Substitutions in a minibinder against bacterial ribonuclease P protein

Target, the protein component of bacterial ribonuclease P: MHRSHRLRKNEEFQKVFQKGKSAANKQFVIYTLENQGQATFRIGISASKKIGNAVTRNKVKRLLKEAIAAIEDRIKPHLDIIVIVRPGVEEMPLASIQGSLMHALKRAKAIKAVEIHNEKRG

Starting design, an 82-residue minibinder: MTLEEKFAEEFERYLRKHGGVPEDVRQELIAQYEIFLATVEFTEEKLDELSEKQKEEFMIKTFFKLLRKLDEIVEEWRRRRQ

The site on the target spans helical residues Asn10, Phe13, Gln14, Phe17, Gln18, Lys19, Lys49 and Lys50, strand residues Ser22, Ala24, Val29, Tyr31, Ile45, Ser46, Ile82 and Ile84, and loop residues Gly20, Ser48 and Arg86. All structures and effects on binding here are computed, not measured. Every substitution is in the binder, and each mutant is built on and compared with the baseline, the best design so far. The starting design cannot be placed reliably on the target.

The first mutant, p.Leu47Met, ranks better. The binder now has a defined pose, with its loop residue Met47 against target Asn10, Phe13, Gln14 and Phe17. Flexible, unbranched methionine may fit this partly aromatic helix face more easily than leucine. This becomes the baseline.

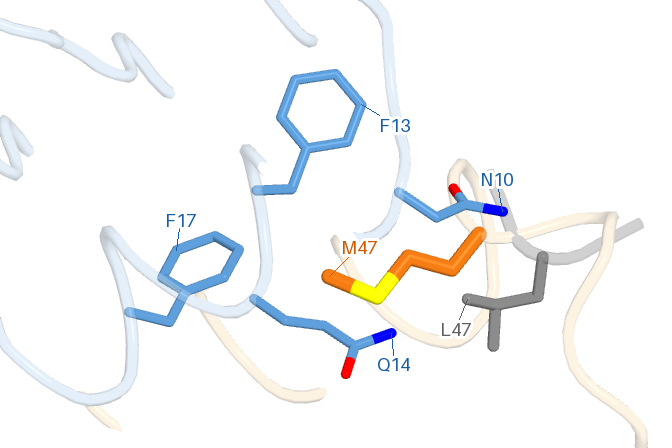
Binder p.Leu47Met, old side chain gray and new orange, with target Asn10, Phe13, Gln14 and Phe17 in blue. The close-ups each come from a single predicted structure, whose polar contacts are dashed; only those that persist from model to model count as bonds in the text.

With p.Glu34Arg, p.Ala38Asp and p.Glu44Lys in helix 2, predicted affinity increases. The salt bridge to target Arg86 passes from binder Glu34 to Asp38, while Arg34 only grazes that arginine. Asp38 also keeps alanine's contact with target Ile84 and adds Val29. Position 44 has no lasting contact before or after. Binder Glu41 shifts its packing from target Ser48 to Lys50, and binder Glu45 gains a hydrogen bond to the target Lys49 backbone. The relocated bridge may seat the helix better, but no substitution is isolated. All three carry forward.

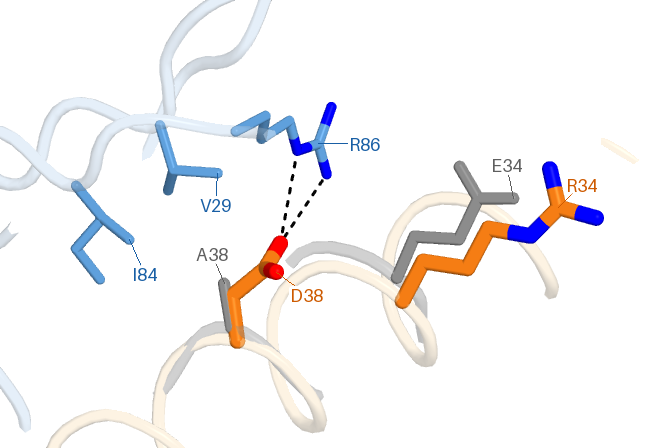
Binder p.Ala38Asp and p.Glu34Arg with target Val29, Ile84 and Arg86.

The mutant combining p.Glu41Met, p.Lys46Leu and p.Glu49Leu ranks far worse. In the baseline, Glu41 hydrogen-bonds to target Ser48 and lies against Lys50, binder Lys46 sits near the like-charged target Lys61, and binder Glu49 brushes target Asn10. With all three hydrophobic, no reliable pose remains. Losing polar interactions may outweigh any relief of repulsion.

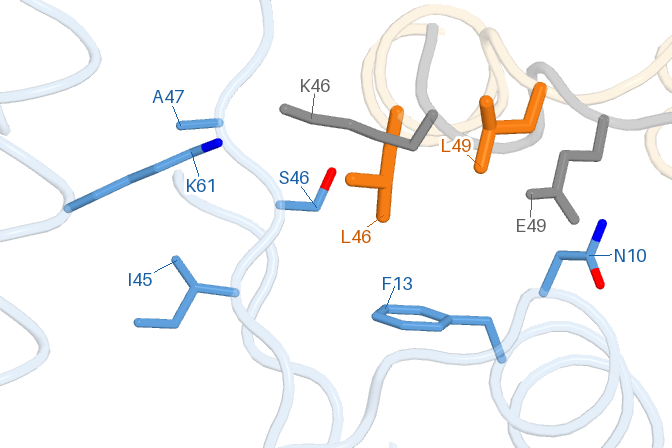
Binder p.Lys46Leu and p.Glu49Leu with target Asn10, Phe13, Ile45 and Lys61.

The helix 2 substitution p.Ala31Glu is expected to hurt. Alanine makes no persistent contact, whereas glutamate forms a salt bridge with target Arg86. That arginine already pairs with binder Asp38, so a second carboxylate may be redundant, though the contacts alone do not explain the decline.

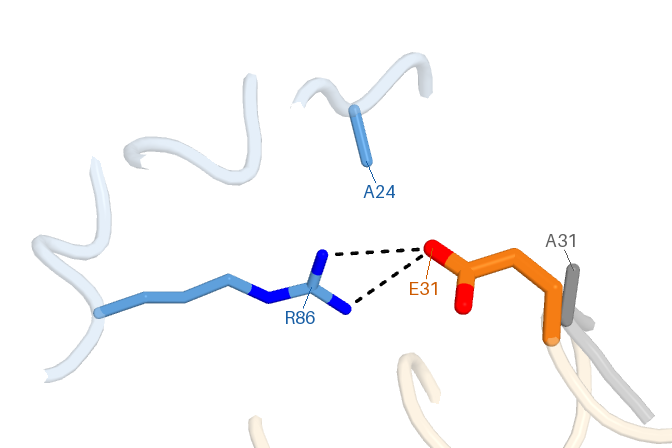
Binder p.Ala31Glu with target Ala24 and Arg86.

A mutant with p.Glu45Trp, p.Glu49Asn and p.Lys65Asn is predicted to bind worse. Trp45 rests on target Ser48 and Lys49 but lacks glutamate's hydrogen bond to the Lys49 backbone. In helix 3, Lys65 bonds to the backbone of target Phe17 and Gly20, while the shorter Asn65 bonds to that of Gln18 instead. Binder Asn49 gains a hydrogen bond to target Asn10, and binder Thr39 settles against target Tyr31, but binder Ile35, Glu41 and Phe42 lose contacts. The original backbone bonds may help hold the helices in register.

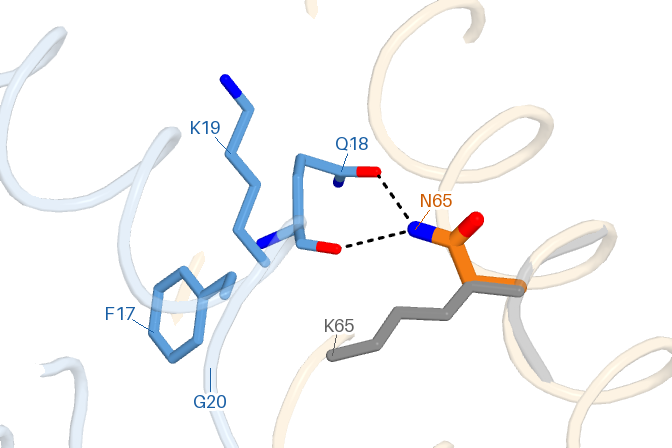
Binder p.Lys65Asn with target Phe17, Gln18, Lys19 and Gly20.

Predicted affinity decreases sharply with p.Lys61Thr and p.Thr62Ser in helix 3. Thr61 still meets target Gln18, as lysine does, but Ser62 keeps only a faint contact in place of threonine's hydrogen bond to it. Binder Glu45 gains contact with target Ser48, while binder Phe42 loses target Ile82 and Ile84. The shorter side chains may let the binder shift and loosen its hydrophobic packing.

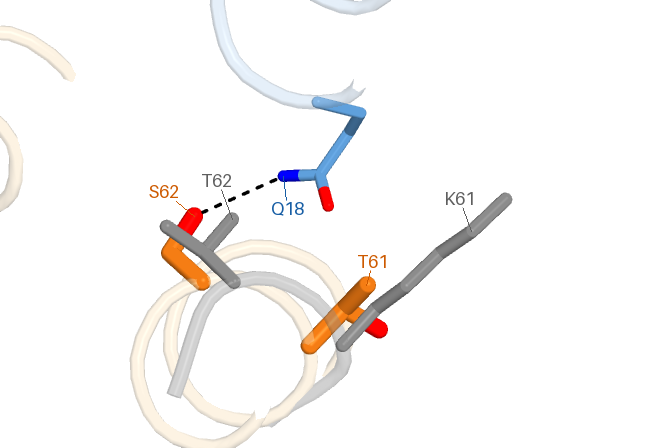
Binder p.Lys61Thr and p.Thr62Ser with target Gln18.

With p.Ile35Tyr, p.Phe42Tyr and p.Leu50Ala, the design is far less likely to bind, by the model, and cannot be placed reliably. Baseline Ile35 covers target Ala24, Val29 and Tyr31, and binder Phe42 nestles among target Phe13, Phe17, Ser46, Ile82 and Ile84. Binder Leu50 only skims the surface. Extra bulk at 35 or a buried hydroxyl at 42 could spoil the fit, but their effects cannot be separated.

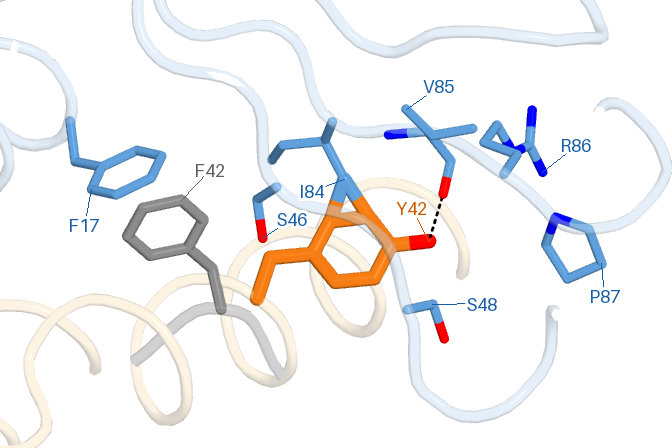
Binder p.Phe42Tyr with target Phe17, Ser46, Ser48, Ile84 and Arg86.

The combination of p.Glu41Arg, p.Asp48Leu and p.Leu50Val ranks worse. Arg41 gives up the hydrogen bond to target Ser48 and brings positive charge beside target Lys50, a plausible penalty. The two loop substitutions trim only marginal contacts with target Asn10. Binder Glu45 takes over the bond to target Ser48, while binder Phe42 loses target Ile82.

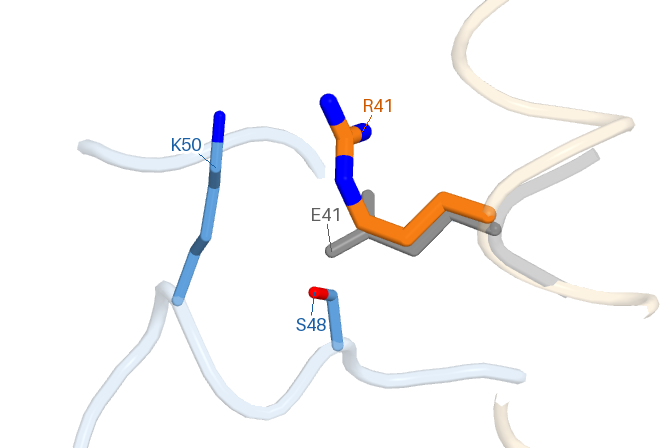
Binder p.Glu41Arg with target Ser48 and Lys50.

Together, p.Arg34Val, p.Phe58His and p.Lys61Ala are expected to hurt greatly. In the baseline, Phe58 of helix 3 lies across target Gln14, Phe17 and Gln18, binder Lys61 also meets that Gln18, and binder Arg34 is peripheral. The mutant has no dependable pose, perhaps because helix 3 loses support.

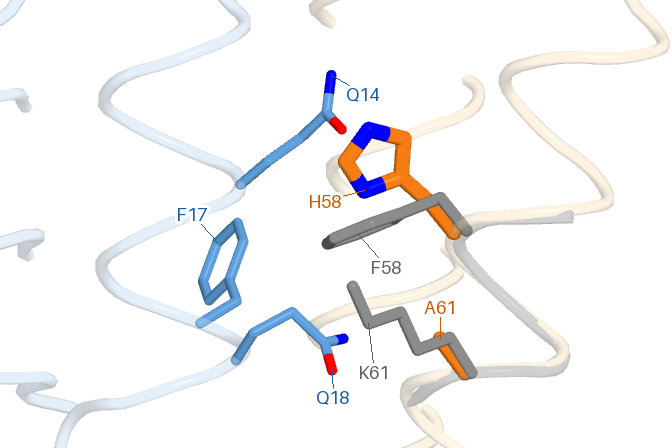
Binder p.Phe58His and p.Lys61Ala, laid onto the baseline pose, with target Gln14, Phe17 and Gln18.

On its own, p.Phe58His ranks worse. Histidine keeps the same target neighbours and adds a backbone hydrogen bond with Gln18, but binder Met47 loses target Phe17. The larger, less polar phenyl ring seems to suit this patch better. Since a pose survives here, the previous collapse probably also involves position 34, position 61 or both.

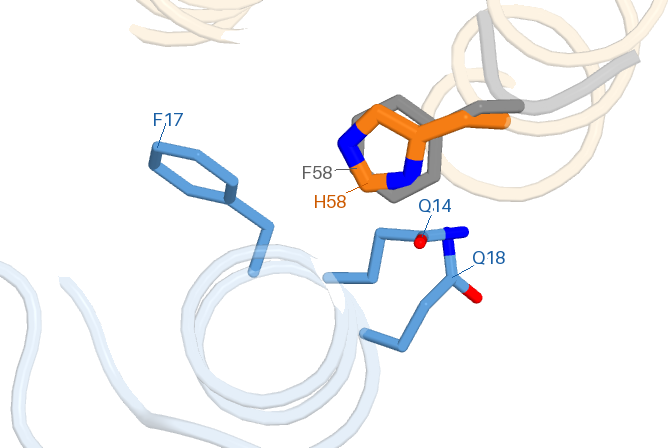
Binder p.Phe58His with target Gln14, Phe17 and Gln18.

The mutant carrying p.Thr39Ile, p.Glu41Asp and p.Lys61Thr is predicted to bind far worse. Ile39, in helix 2, touches target Phe17 and Tyr31 but has no hydroxyl to keep threonine's hydrogen bond to Tyr31. The shorter Asp41 scarcely reaches target Ser48 and Lys50. Binder Thr61 leaves target Gln18, and binder Ile35 loses target Ala24. Any of these losses could contribute.

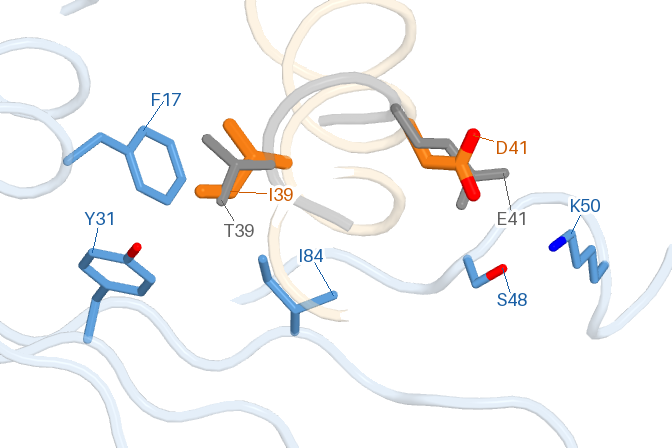
Binder p.Thr39Ile and p.Glu41Asp with target Phe17, Tyr31, Ser48 and Lys50.

With p.Thr39Leu and p.Glu45Asn, predicted affinity decreases steeply. Leu39 retains target Phe17 but forfeits the hydrogen bond to Tyr31. Asn45 hydrogen-bonds to target Lys49 without glutamate's backbone bond and packing, and binder Glu41 comes away from target Lys50. Both hydrophobic replacements of Thr39 occur in poor mutants, suggesting that its hydroxyl matters, although neither is tested alone.

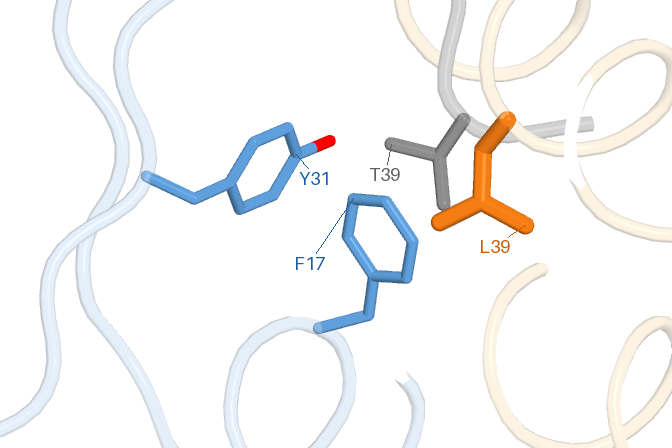
Binder p.Thr39Leu with target Phe17 and Tyr31.

The p.Asp38Glu mutant ranks about the same. Glutamate keeps the salt bridge to target Arg86 and leans on that residue rather than on Val29 and Ile84. Binder Phe42 also loses target Ile84. Charge appears to matter more than length here, and Asp38 stays.

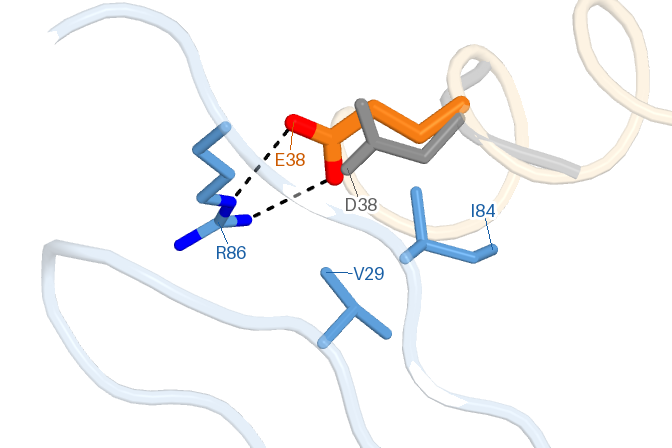
Binder p.Asp38Glu with target Val29, Ile84 and Arg86.

Introducing p.Gln32Trp in helix 2 makes the design far less likely to bind, by the model. Glutamine only grazes target Ser22, yet tryptophan leaves no trustworthy pose. So light a contact hardly explains the result, though there may be no room for an indole ring.

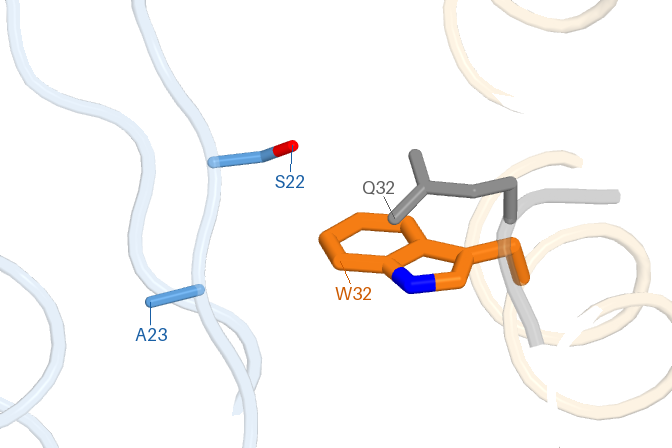
Binder p.Gln32Trp with target Ser22 and Ala23.

Predicted affinity is essentially unchanged by p.Leu50Ile. Leucine skims target Asn10 and Gln14, while isoleucine sits more firmly on Asn10 alone. This loop position seems to accept either shape, and the baseline keeps Leu50.

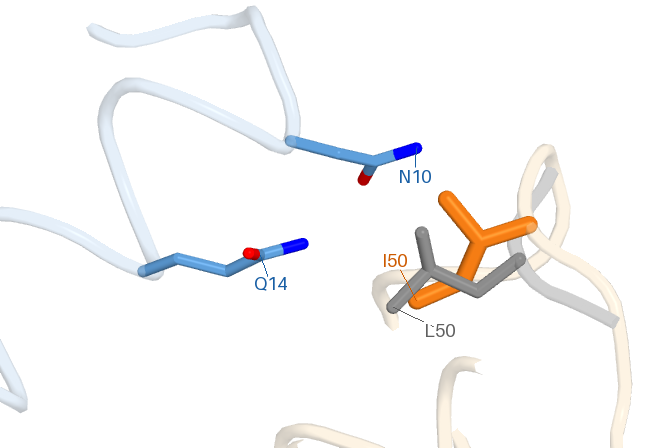
Binder p.Leu50Ile with target Asn10 and Gln14.

The mutant with p.Ala31Glu and p.Thr62Leu is predicted to bind better. Position 62 trades a hydrogen bond to target Gln18 for hydrophobic contact with target Phe17, while Glu31 merely brushes target Ala24. Binder Thr39 gains packing against target Tyr31, binder Glu41 forms a salt bridge with target Lys50, and binder Phe58 loses target Gln18. Because p.Ala31Glu alone ranks worse on the same baseline, Leu62 is the likely source of the gain, presumably by covering more of the aromatic ring. Both substitutions enter the baseline.

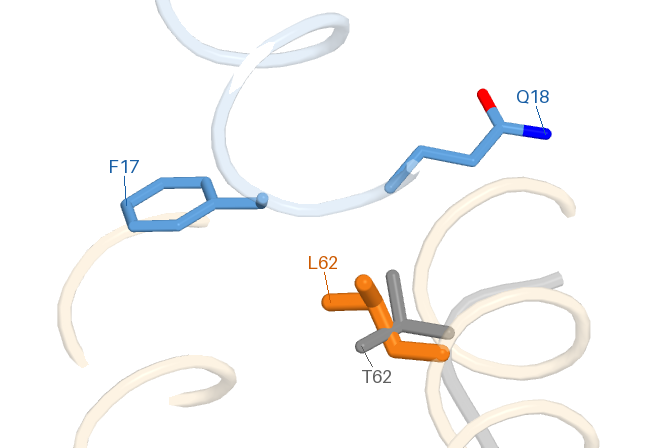
Binder p.Thr62Leu with target Phe17 and Gln18.

With p.Thr2Ser and p.Glu41Asp, the design ranks about the same. Loop position 2 has no lasting target contact in either form. Asp41 loses glutamate's packing and its hydrogen bond to target Ser48 but retains the salt bridge to Lys50, and binder Phe58 regains target Gln18. The charge pair may be enough in this background. Neither substitution is kept.

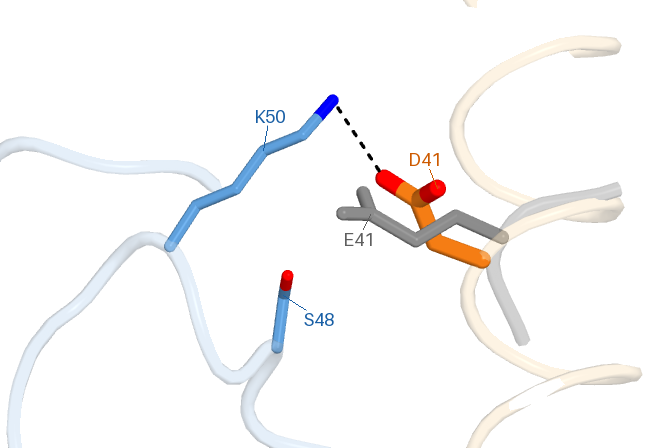
Binder p.Glu41Asp with target Ser48 and Lys50.

The pair p.Glu45Arg and p.Glu49Ser is expected to hurt severely. Arg45 still lies along target Lys49, but its hydrogen bond moves to the backbone of target Ala47 and its charge approaches target Arg57. Binder Glu41 loses its packing and salt bridge with target Lys50. Ser49 preserves the hydrogen bond to target Asn10, so repulsion at position 45 is the more plausible cause, though it is not isolated.

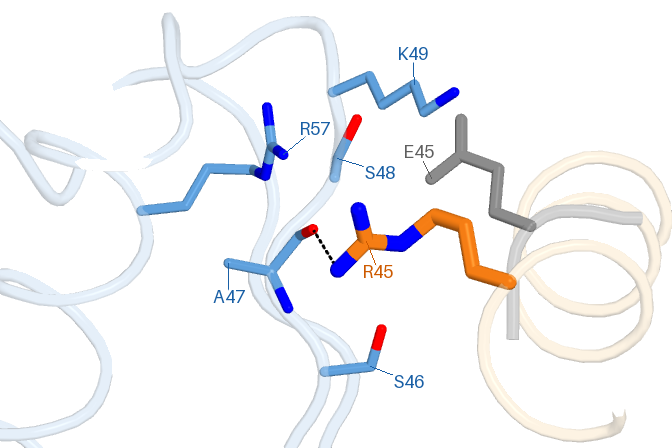
Binder p.Glu45Arg with target Ala47, Ser48, Lys49 and Arg57.

The best design overall carries p.Ala31Glu, p.Glu34Arg, p.Ala38Asp, p.Glu44Lys, p.Leu47Met and p.Thr62Leu. It ranks far better than the start and has a confidently predicted interface.

Its sequence: MTLEEKFAEEFERYLRKHGGVPEDVRQELIEQYRIFLDTVEFTKEKMDELSEKQKEEFMIKLFFKLLRKLDEIVEEWRRRRQ

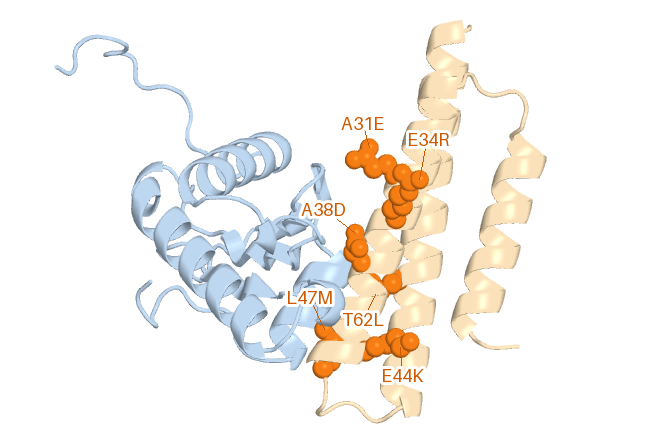
The final complex, target pale blue and binder pale orange, with side chains that differ from the start as orange spheres.

Against this target, the predictions favor a closely fitted hydrophobic centre. Binder Phe42 sits among target Phe13, Phe17, Ile82 and Ile84, and binder Ile35 covers target Ala24, Val29 and Tyr31. A phenylalanine at binder position 58 and a leucine at 62 both meet target Phe17, while a methionine at 47 rests against target Asn10 and Gln14.

Around that centre, they favor acidic side chains facing the target's basic residues: Asp or Glu at 38 for Arg86, Glu at 41 for Lys50 (or Asp, in the final background), and Glu at 45 along Lys49. Hydrogen bonds complete the interface, from binder Thr39 to target Tyr31, binder Glu49 to target Asn10, binder Lys46 to the target Ile45 backbone, and binder Lys65 to the backbone of target Phe17 and Gly20.

Single substitutions argue against tryptophan at binder position 32, histidine at 58 and glutamate at 31 by itself. With less certainty, since the evidence comes from combined mutants, the predictions also disfavor losing the negative charge at 41 or 45, removing the hydroxyl at 39, placing tyrosine at 35 or 42, and shortening the lysines at 61 or 65.